User: The target is a LuxR C-terminal-related transcriptional regulator from the Rhizobium/Agrobacterium group, possibly just one domain: MSSSYAQFLLSPPQQHEKLDVADEAIVQLLIEGATAKEIAETLSVSARTVEHRIERLKTRYGARNTVHLIAMLVTAHAEKMAEPKQG

The starting binder is a nanobody: QVQLVESGGGLVQPGGSLRLSCAASGSISSTSRFGWYRQAPGKQRELVAHINGAGSTAYADSVKGRFTISRDNAKNTVYLQMNSLKPEDTAVYYCNELGKFRYDPSAGYRKPYGSWGQGTQVTVSS

Co-folded model of the target and the binder:
Amino acid sequence: MSSSYAQFLLSPPQQHEKLDVADEAIVQLLIEGATAKEIAETLSVSARTVEHRIERLKTRYGARNTVHLIAMLVTAHAEKMAEPKQG
Amino acid sequence: QVQLVESGGGLVQPGGSLRLSCAASGSISSTSRFGWYRQAPGKQRELVAHINGAGSTAYADSVKGRFTISRDNAKNTVYLQMNSLKPEDTAVYYCNELGKFRYDPSAGYRKPYGSWGQGTQVTVSS
């Protein structure tokens, strides 16, 4: 197996491109089980804004629903957490 | 519940630097998530930097490359290093813990725990 193939298997999913701070916060809060209303209060934005961002995240990752989106994000997050720790 | 107090703001010229501190009254959990927010006059408060328990960070596009959020759990403090400051960075800056919720019987659901502090004023002006 070539090193390119091994590197591909170790890479985050291609849909997990760099997120802005709002989307990153939404991702983290969804993983913790927060509702859109709770997220909106945390971020000081409307619930409609949060729902719109979640819909864009679903489209970006090809998720069928929010549960599927969270599963995709948890997988990418777990791969990121396995990288060497830095100070 | 840990209390968070912001400090380190001030008046600085464009291009200058400031380091904001967010001091906790007690130990901060290794799993806690923190954000720095800012609010300019007449505008909504916006999240500009986030750090999770693992030390992963994210930033608003408007501050990326100029601001750095960090934490020192031994000192119970979260920091925001602000470099290359611009007049549009003028705002009151707040820190807060993200994802801390407390069941509110009157509302019938969880609400964010705690309240916003006084913040620290940053003014970037020539």

Where do they meet?

Expert: Numbering each chain sequentially, the site spans target Lys18 to Ser44 and is mostly helical, mixing hydrophobic Val21, Leu29 and Leu43 with acidic Glu24, Glu32, Glu38 and Glu41. All three nanobody CDR loops and some framework residues contribute. Every structure and binding change here is computed, not measured.

User: The first mutant combines Tyr59→Phe in CDR2 with Leu98→Ile and Lys111→Arg in CDR3. Tyr59 makes a backbone hydrogen bond with target Val21, Leu98 rests on target Thr42, and Lys111 grazes target Glu41. Has binding improved over the start?

Expert: Yes, predicted binding improves, making this the working design. Phe59 keeps the backbone bond, Ile98 adds target Leu29, and Arg111 forms a salt bridge with target Glu41. Extra hydrophobic contact and charge pairing may both help, but neither is isolated.

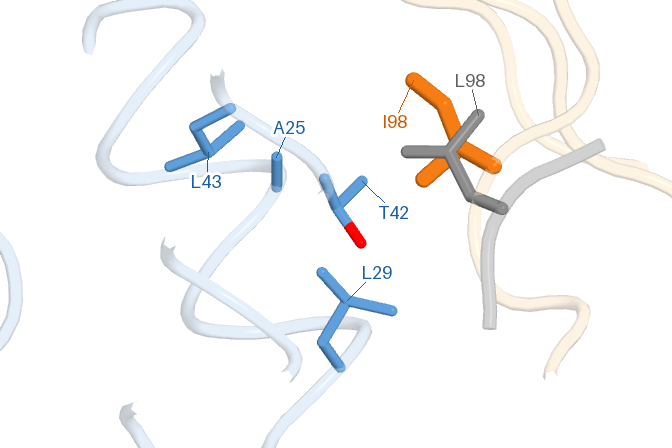
Leu98→Ile near target Leu29 and Thr42, with the old side chain gray, the new one orange and target residues blue. In every panel, a dashed line is a polar contact in that particular model; the text counts only contacts that most of the models share.

User: CDR3's Tyr109 lies against target Lys37. Is Tyr109→Asp an upgrade over the working design?

Expert: No, it's a predicted downgrade. Asp109 forms a salt bridge with target Lys37 but sits near target Glu38. Repulsion and the lost ring probably outweigh the new pairing.

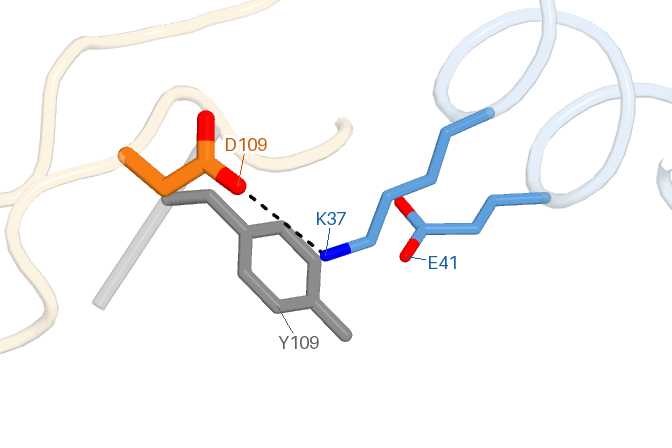
Tyr109→Asp with target Lys37 and Glu41.

User: Neighbouring Arg110 forms a salt bridge with target Glu38. Say what Arg110→Asp with Tyr109→Thr, replacing the ring on target Lys37, does to the interaction.

Expert: It loosens the predicted interaction greatly, leaving no reliable pose. An acid facing target Glu38 is a plausible cause, though the ring goes too.

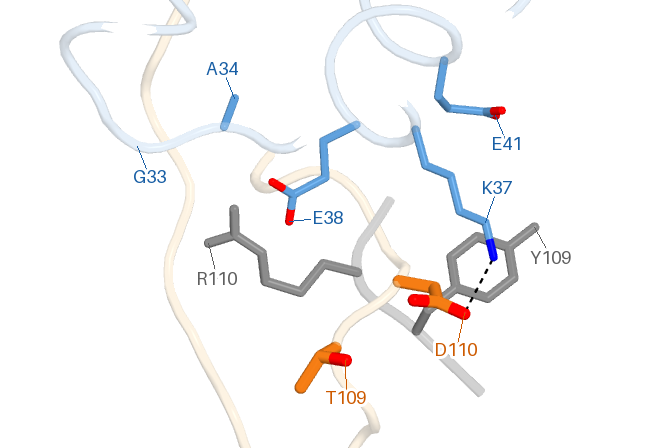
Arg110→Asp and Tyr109→Thr near target Lys37 and Glu38.

User: Tyr113 in CDR3 has no lasting target contact. Does the nanobody bind better with Tyr113→Ala?

Expert: Yes, better in the model, and the working design takes it. Ala113 makes no steady contact either, so the contacts don't explain the gain.

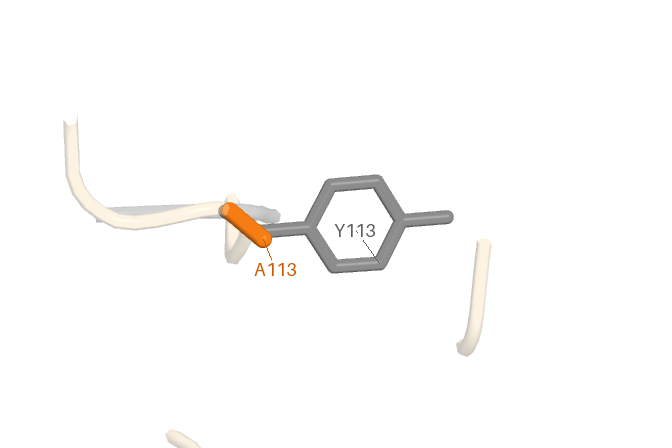
Tyr113→Ala, with no target residue close enough to draw.

User: Phe59 has its backbone bond to target Val21, and Arg111 pairs with target Glu41. True or false: with Phe59→Tyr and Arg111→Tyr, the nanobody no longer binds as well.

Expert: True, it's predicted to bind far less well, with no convincing placement. Tyr59 sat in the starting interface, so losing the positive charge at 111 is the likelier cause.

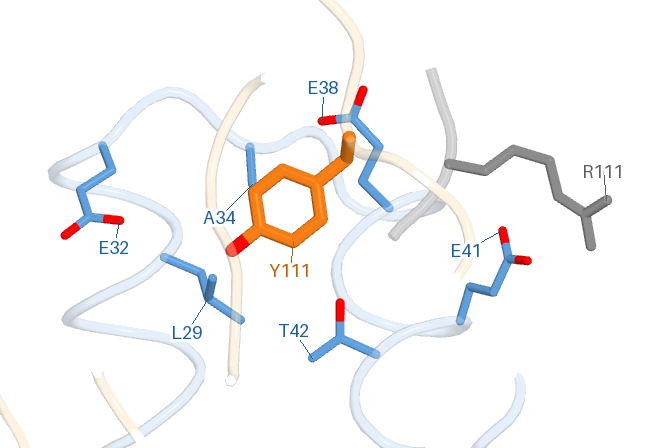
Arg111→Tyr laid onto the earlier pose, near target Glu38 and Glu41.

User: CDR2's Ala58 nestles against target Val21 and Glu24. Does Ala58→Leu damage the interface?

Expert: Yes, predicted binding suffers badly, and no dependable pose emerges. The space against this helix probably fits a methyl group but not leucine.

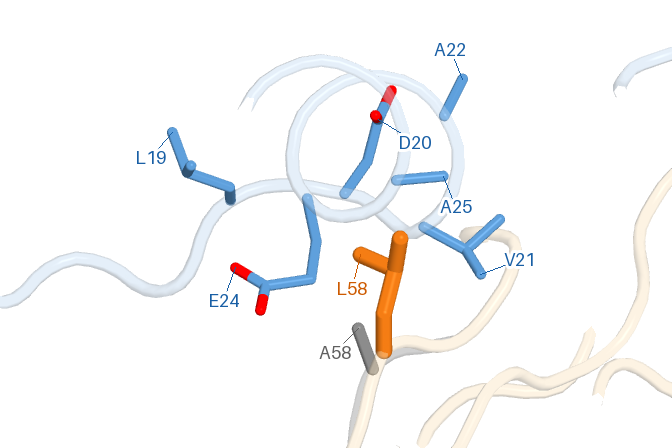
Ala58→Leu laid onto the earlier pose, near target Val21 and Glu24.

User: Thr57 has a backbone hydrogen bond to target Lys18, Phe101 covers target Leu29, Ala34 and Glu38, and Arg111 pairs with target Glu41. Do Thr57→Glu, Phe101→Arg and Arg111→Tyr improve binding?

Expert: No, predicted binding declines sharply. Glu57 has no steady contact, Arg101 pairs with target Glu38, and Tyr111 moves onto Phe101's former patch, hydrogen-bonding to target Glu32. Binder Tyr109, Arg110 and Pro112 all lose contacts, suggesting that CDR3 rearranges unfavourably.

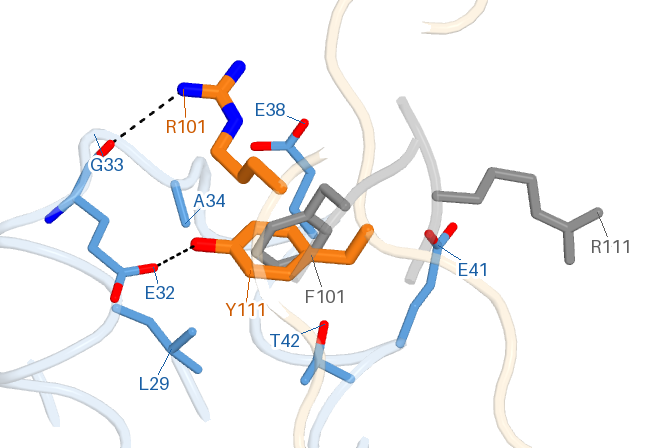
Phe101→Arg and Arg111→Tyr near target Leu29, Ala34, Glu38 and Glu41.

User: Arg33 in CDR1 forms a salt bridge with target Glu32. Is Arg33→Thr an upgrade?

Expert: No, it's a steep predicted downgrade, without a trustworthy pose. Short, neutral threonine cannot replace that salt bridge, which likely anchors CDR1.

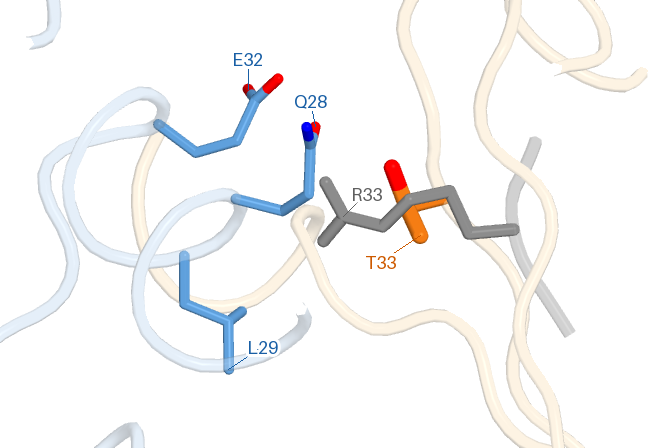
Arg33→Thr near target Gln28 and Glu32.

User: What do Arg33→Lys and Phe59→Ala do, at the salt bridge to target Glu32 and the backbone bond to target Val21?

Expert: They loosen the modelled interaction drastically, and the pose becomes uncertain. Lysine keeps the charge, so arginine's reach and flat, hydrogen-bonding tip may matter, but Ala59 could also be responsible.

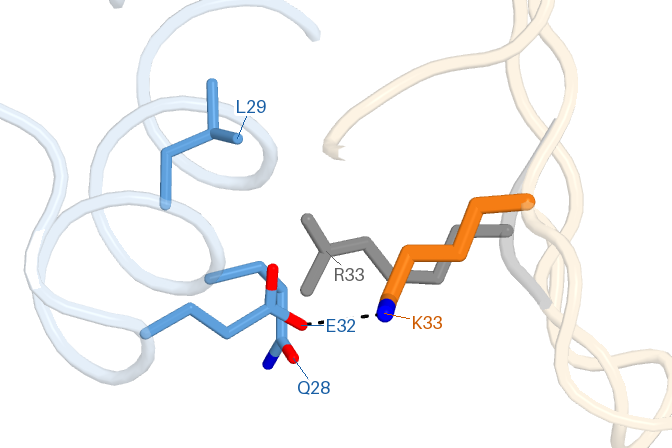
Arg33→Lys near target Gln28 and Glu32.

User: Thr57's backbone bonds to target Lys18, and Arg111 pairs with target Glu41. Is binding better with Thr57→Gln and Arg111→His?

Expert: No, far worse by prediction, with no reliable docking. Histidine is shorter and mostly neutral, so it probably cannot sustain the salt bridge, though Gln57 may contribute.

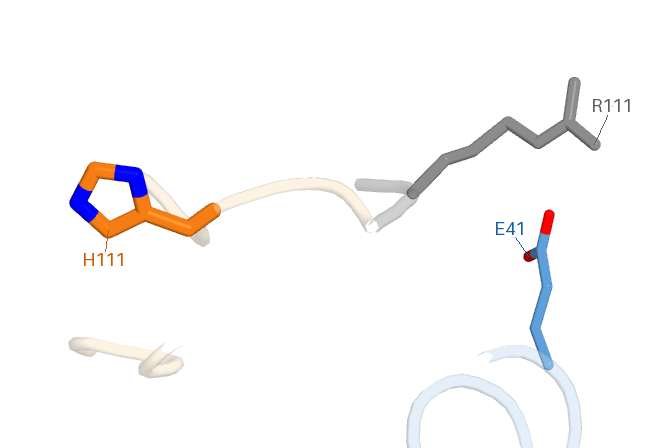
Arg111→His laid onto the earlier pose, beside target Glu41.

User: Take Phe59→Thr alone, at the backbone bond to target Val21. True or false: the nanobody no longer binds as well.

Expert: False; it's expected to bind about as well, and the working design keeps Phe59. Thr59 preserves the bond, while binder His50 gains a hydrogen bond to target Glu24. A backbone contact apparently needs no ring, which shifts suspicion toward Lys33 in the earlier pair.

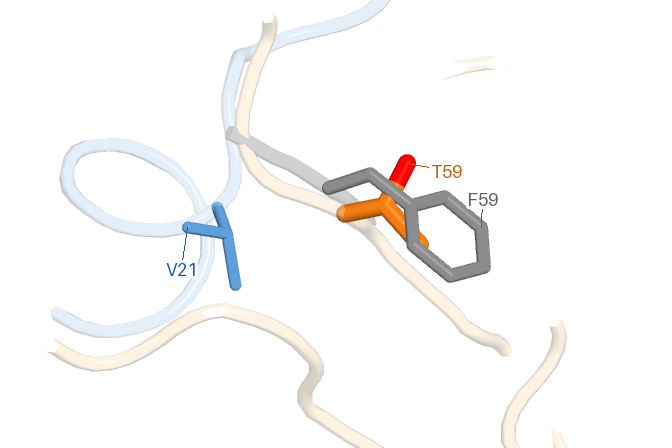
Phe59→Thr beside target Val21.

User: Arg33 and Arg111 pair with target Glu32 and Glu41, while Asn52 only brushes target Gln28. Do Arg33→Ser, Asn52→Thr and Arg111→Tyr damage the interface?

Expert: Yes, predicted binding suffers severely, with no credible pose. Removing two salt bridges could explain that, leaving Thr52's effect unknown.

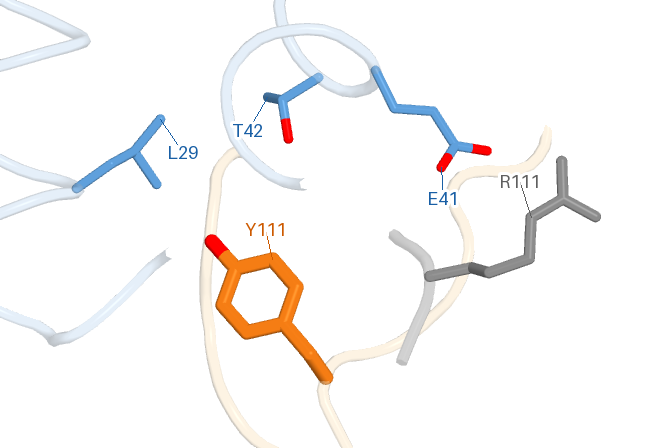
Arg111→Tyr laid onto the earlier pose, near target Glu41 and Thr42.

User: In CDR3, Gly99 skims target Leu29 and Glu32, Phe101 covers target Leu29, Ala34 and Glu38, and Arg110 pairs with that same Glu38. Has binding improved with Gly99→Leu, Phe101→Tyr and Arg110→Ser?

Expert: No, computed binding falls steeply, and the model finds no firm placement. Leucine may crowd the helix or constrain the loop, and serine gives up a charge pair, but these effects can't be separated.

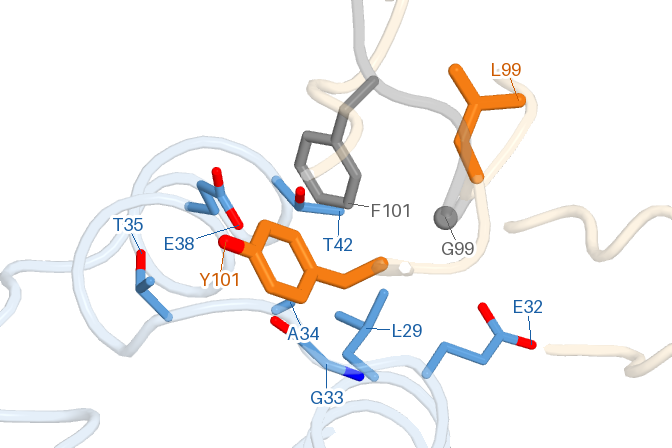
Phe101→Tyr and Gly99→Leu laid onto the earlier pose, near target Leu29, Glu32 and Glu38.

User: CDR1's Phe34 has no steady target contact, and CDR2's His50 lightly touches target Val21, Glu24 and Gln28. Is Phe34→Leu with His50→Met an upgrade?

Expert: Yes, it's a predicted upgrade, and both enter the working design. Met50 settles against target Glu24 and Ala25, and Arg33 gains a hydrogen bond to target Gln28, though Phe101 leaves target Leu29. Flexible methionine may fit the helix better; Leu34 makes no steady contact but could help indirectly.

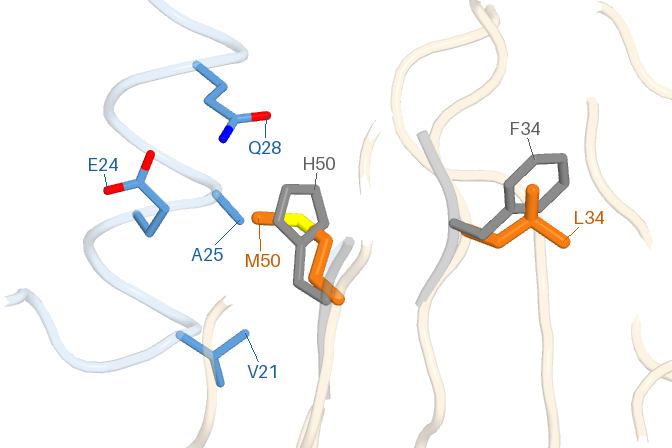
His50→Met and Phe34→Leu, with target Val21, Glu24, Ala25 and Gln28.

User: Ile98 sits on target Leu29 and Thr42, while Arg111 and Pro112 meet target Glu41. Say what Ile98→Ser, Arg111→Leu and Pro112→Ser do.

Expert: They greatly loosen the predicted interaction, leaving the pose unresolved. Hydrophobic contact, a salt bridge and proline's rigidity disappear together, and any could matter.

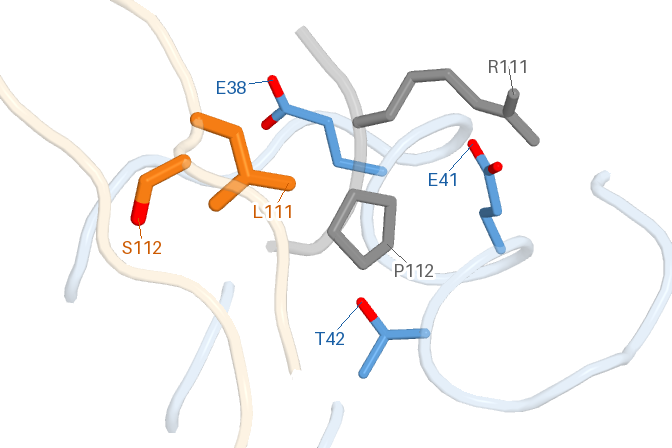
Arg111→Leu and Pro112→Ser laid onto the earlier pose, near target Glu41.

User: Arg33 now engages both target Gln28 and Glu32. Does Arg33→Asn bind better?

Expert: No, much worse in the model. Asn33 still touches target Gln28 but loses the hydrogen bond and salt bridge, and contacts shift across CDR3. As with threonine, a short neutral side chain seems unable to hold target Glu32.

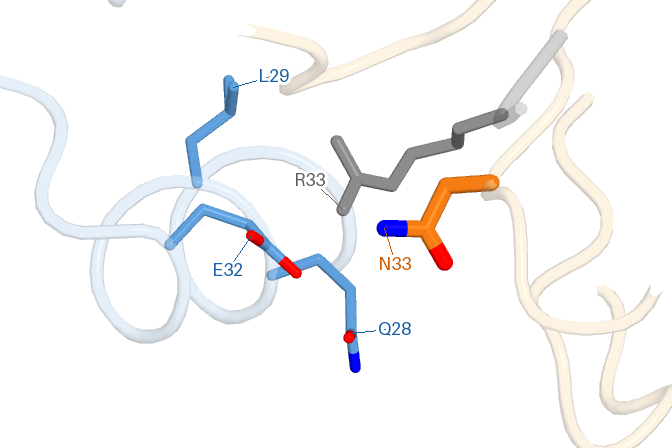
Arg33→Asn near target Gln28 and Glu32.

User: Tyr109 leans on target Lys37, and Arg110 now only grazes target Glu38. True or false: Tyr109→Phe with Arg110→His weakens binding.

Expert: True, it's predicted to bind less well. Neither new residue holds a contact, binder Tyr37 loses its hydrogen bond to target Thr42, and Ile98 slides onto target Leu43. The hydroxyl or the charge may help position the loop.

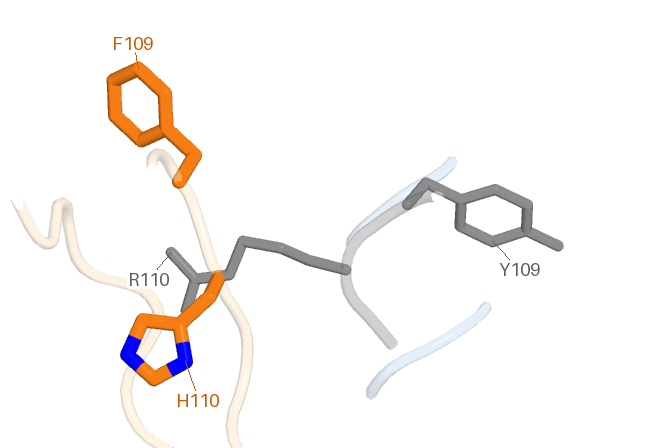
Tyr109→Phe and Arg110→His, with the old binder laid onto the new pose and no target residue close enough to draw.

User: Phe101 rests on target Ala34 and Glu38, and Tyr109 on target Lys37. Do Phe101→Tyr and Tyr109→Pro damage the interface?

Expert: Yes, predicted binding suffers. Tyr101 hydrogen-bonds to target Glu38 and, through its backbone, target Glu32, while Pro109 touches Glu38 instead of Lys37. But binder Tyr37 and Ile98 again let go of target Thr42, so the new bonds probably don't repay the shift.

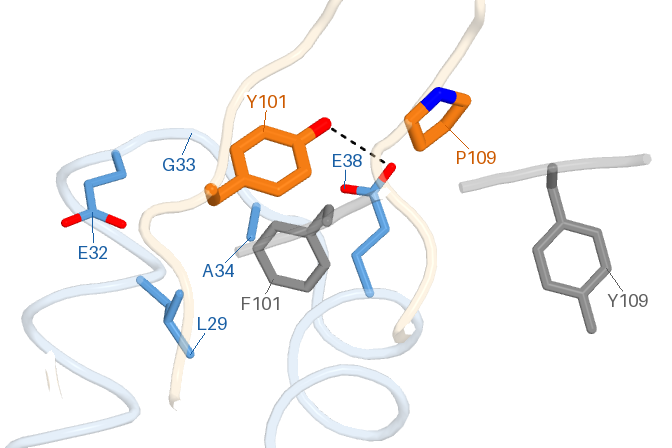
Phe101→Tyr and Tyr109→Pro near target Glu32, Ala34 and Glu38, with the old binder laid onto the new pose.

User: Which design comes out best overall?

Expert: The one carrying Phe34→Leu, His50→Met, Tyr59→Phe, Leu98→Ile, Lys111→Arg and Tyr113→Ala, predicted to bind far better than the start, with a confident interface: QVQLVESGGGLVQPGGSLRLSCAASGSISSTSRLGWYRQAPGKQRELVAMINGAGSTAFADSVKGRFTISRDNAKNTVYLQMNSLKPEDTAVYYCNEIGKFRYDPSAGYRRPAGSWGQGTQVTVSS

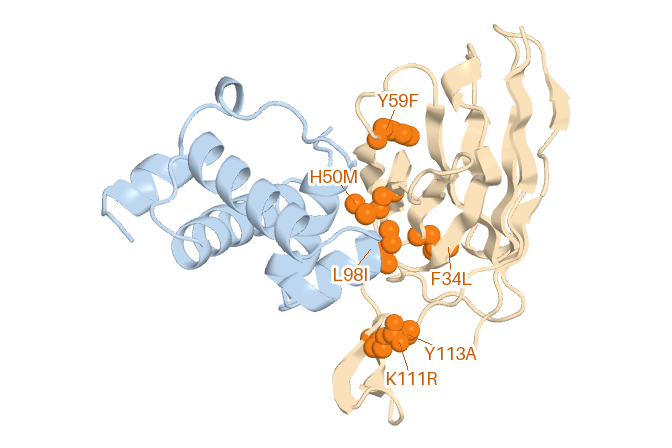
The final complex, target pale blue and binder pale orange, with side chains that differ from the start as orange spheres.

User: What does this target want from a binder?

Expert: The predictions favour arginines facing its acidic residues: binder Arg33 at target Glu32 and Gln28, and binder Arg111 at target Glu41. The evidence is firmest for Arg33, since position 111 only changes alongside others.

They also favour close hydrophobic packing: small Ala58 against target Val21, Met50 against target Glu24 and Ala25, Ile98 on target Leu29 and Thr42, and Phe101 on target Ala34 and Glu38. Binder Tyr109 suits target Lys37, and binder Tyr37 holds the backbone of target Thr42. Binder position 59 bonds through its backbone and accepts phenylalanine or threonine, while alanine beats tyrosine at 113 for reasons the contacts don't show.

They disfavour bulk at binder position 58, acids near target Glu38, mutants that remove Arg33, Arg110 or Arg111, and new polar contacts that come at the cost of existing packing.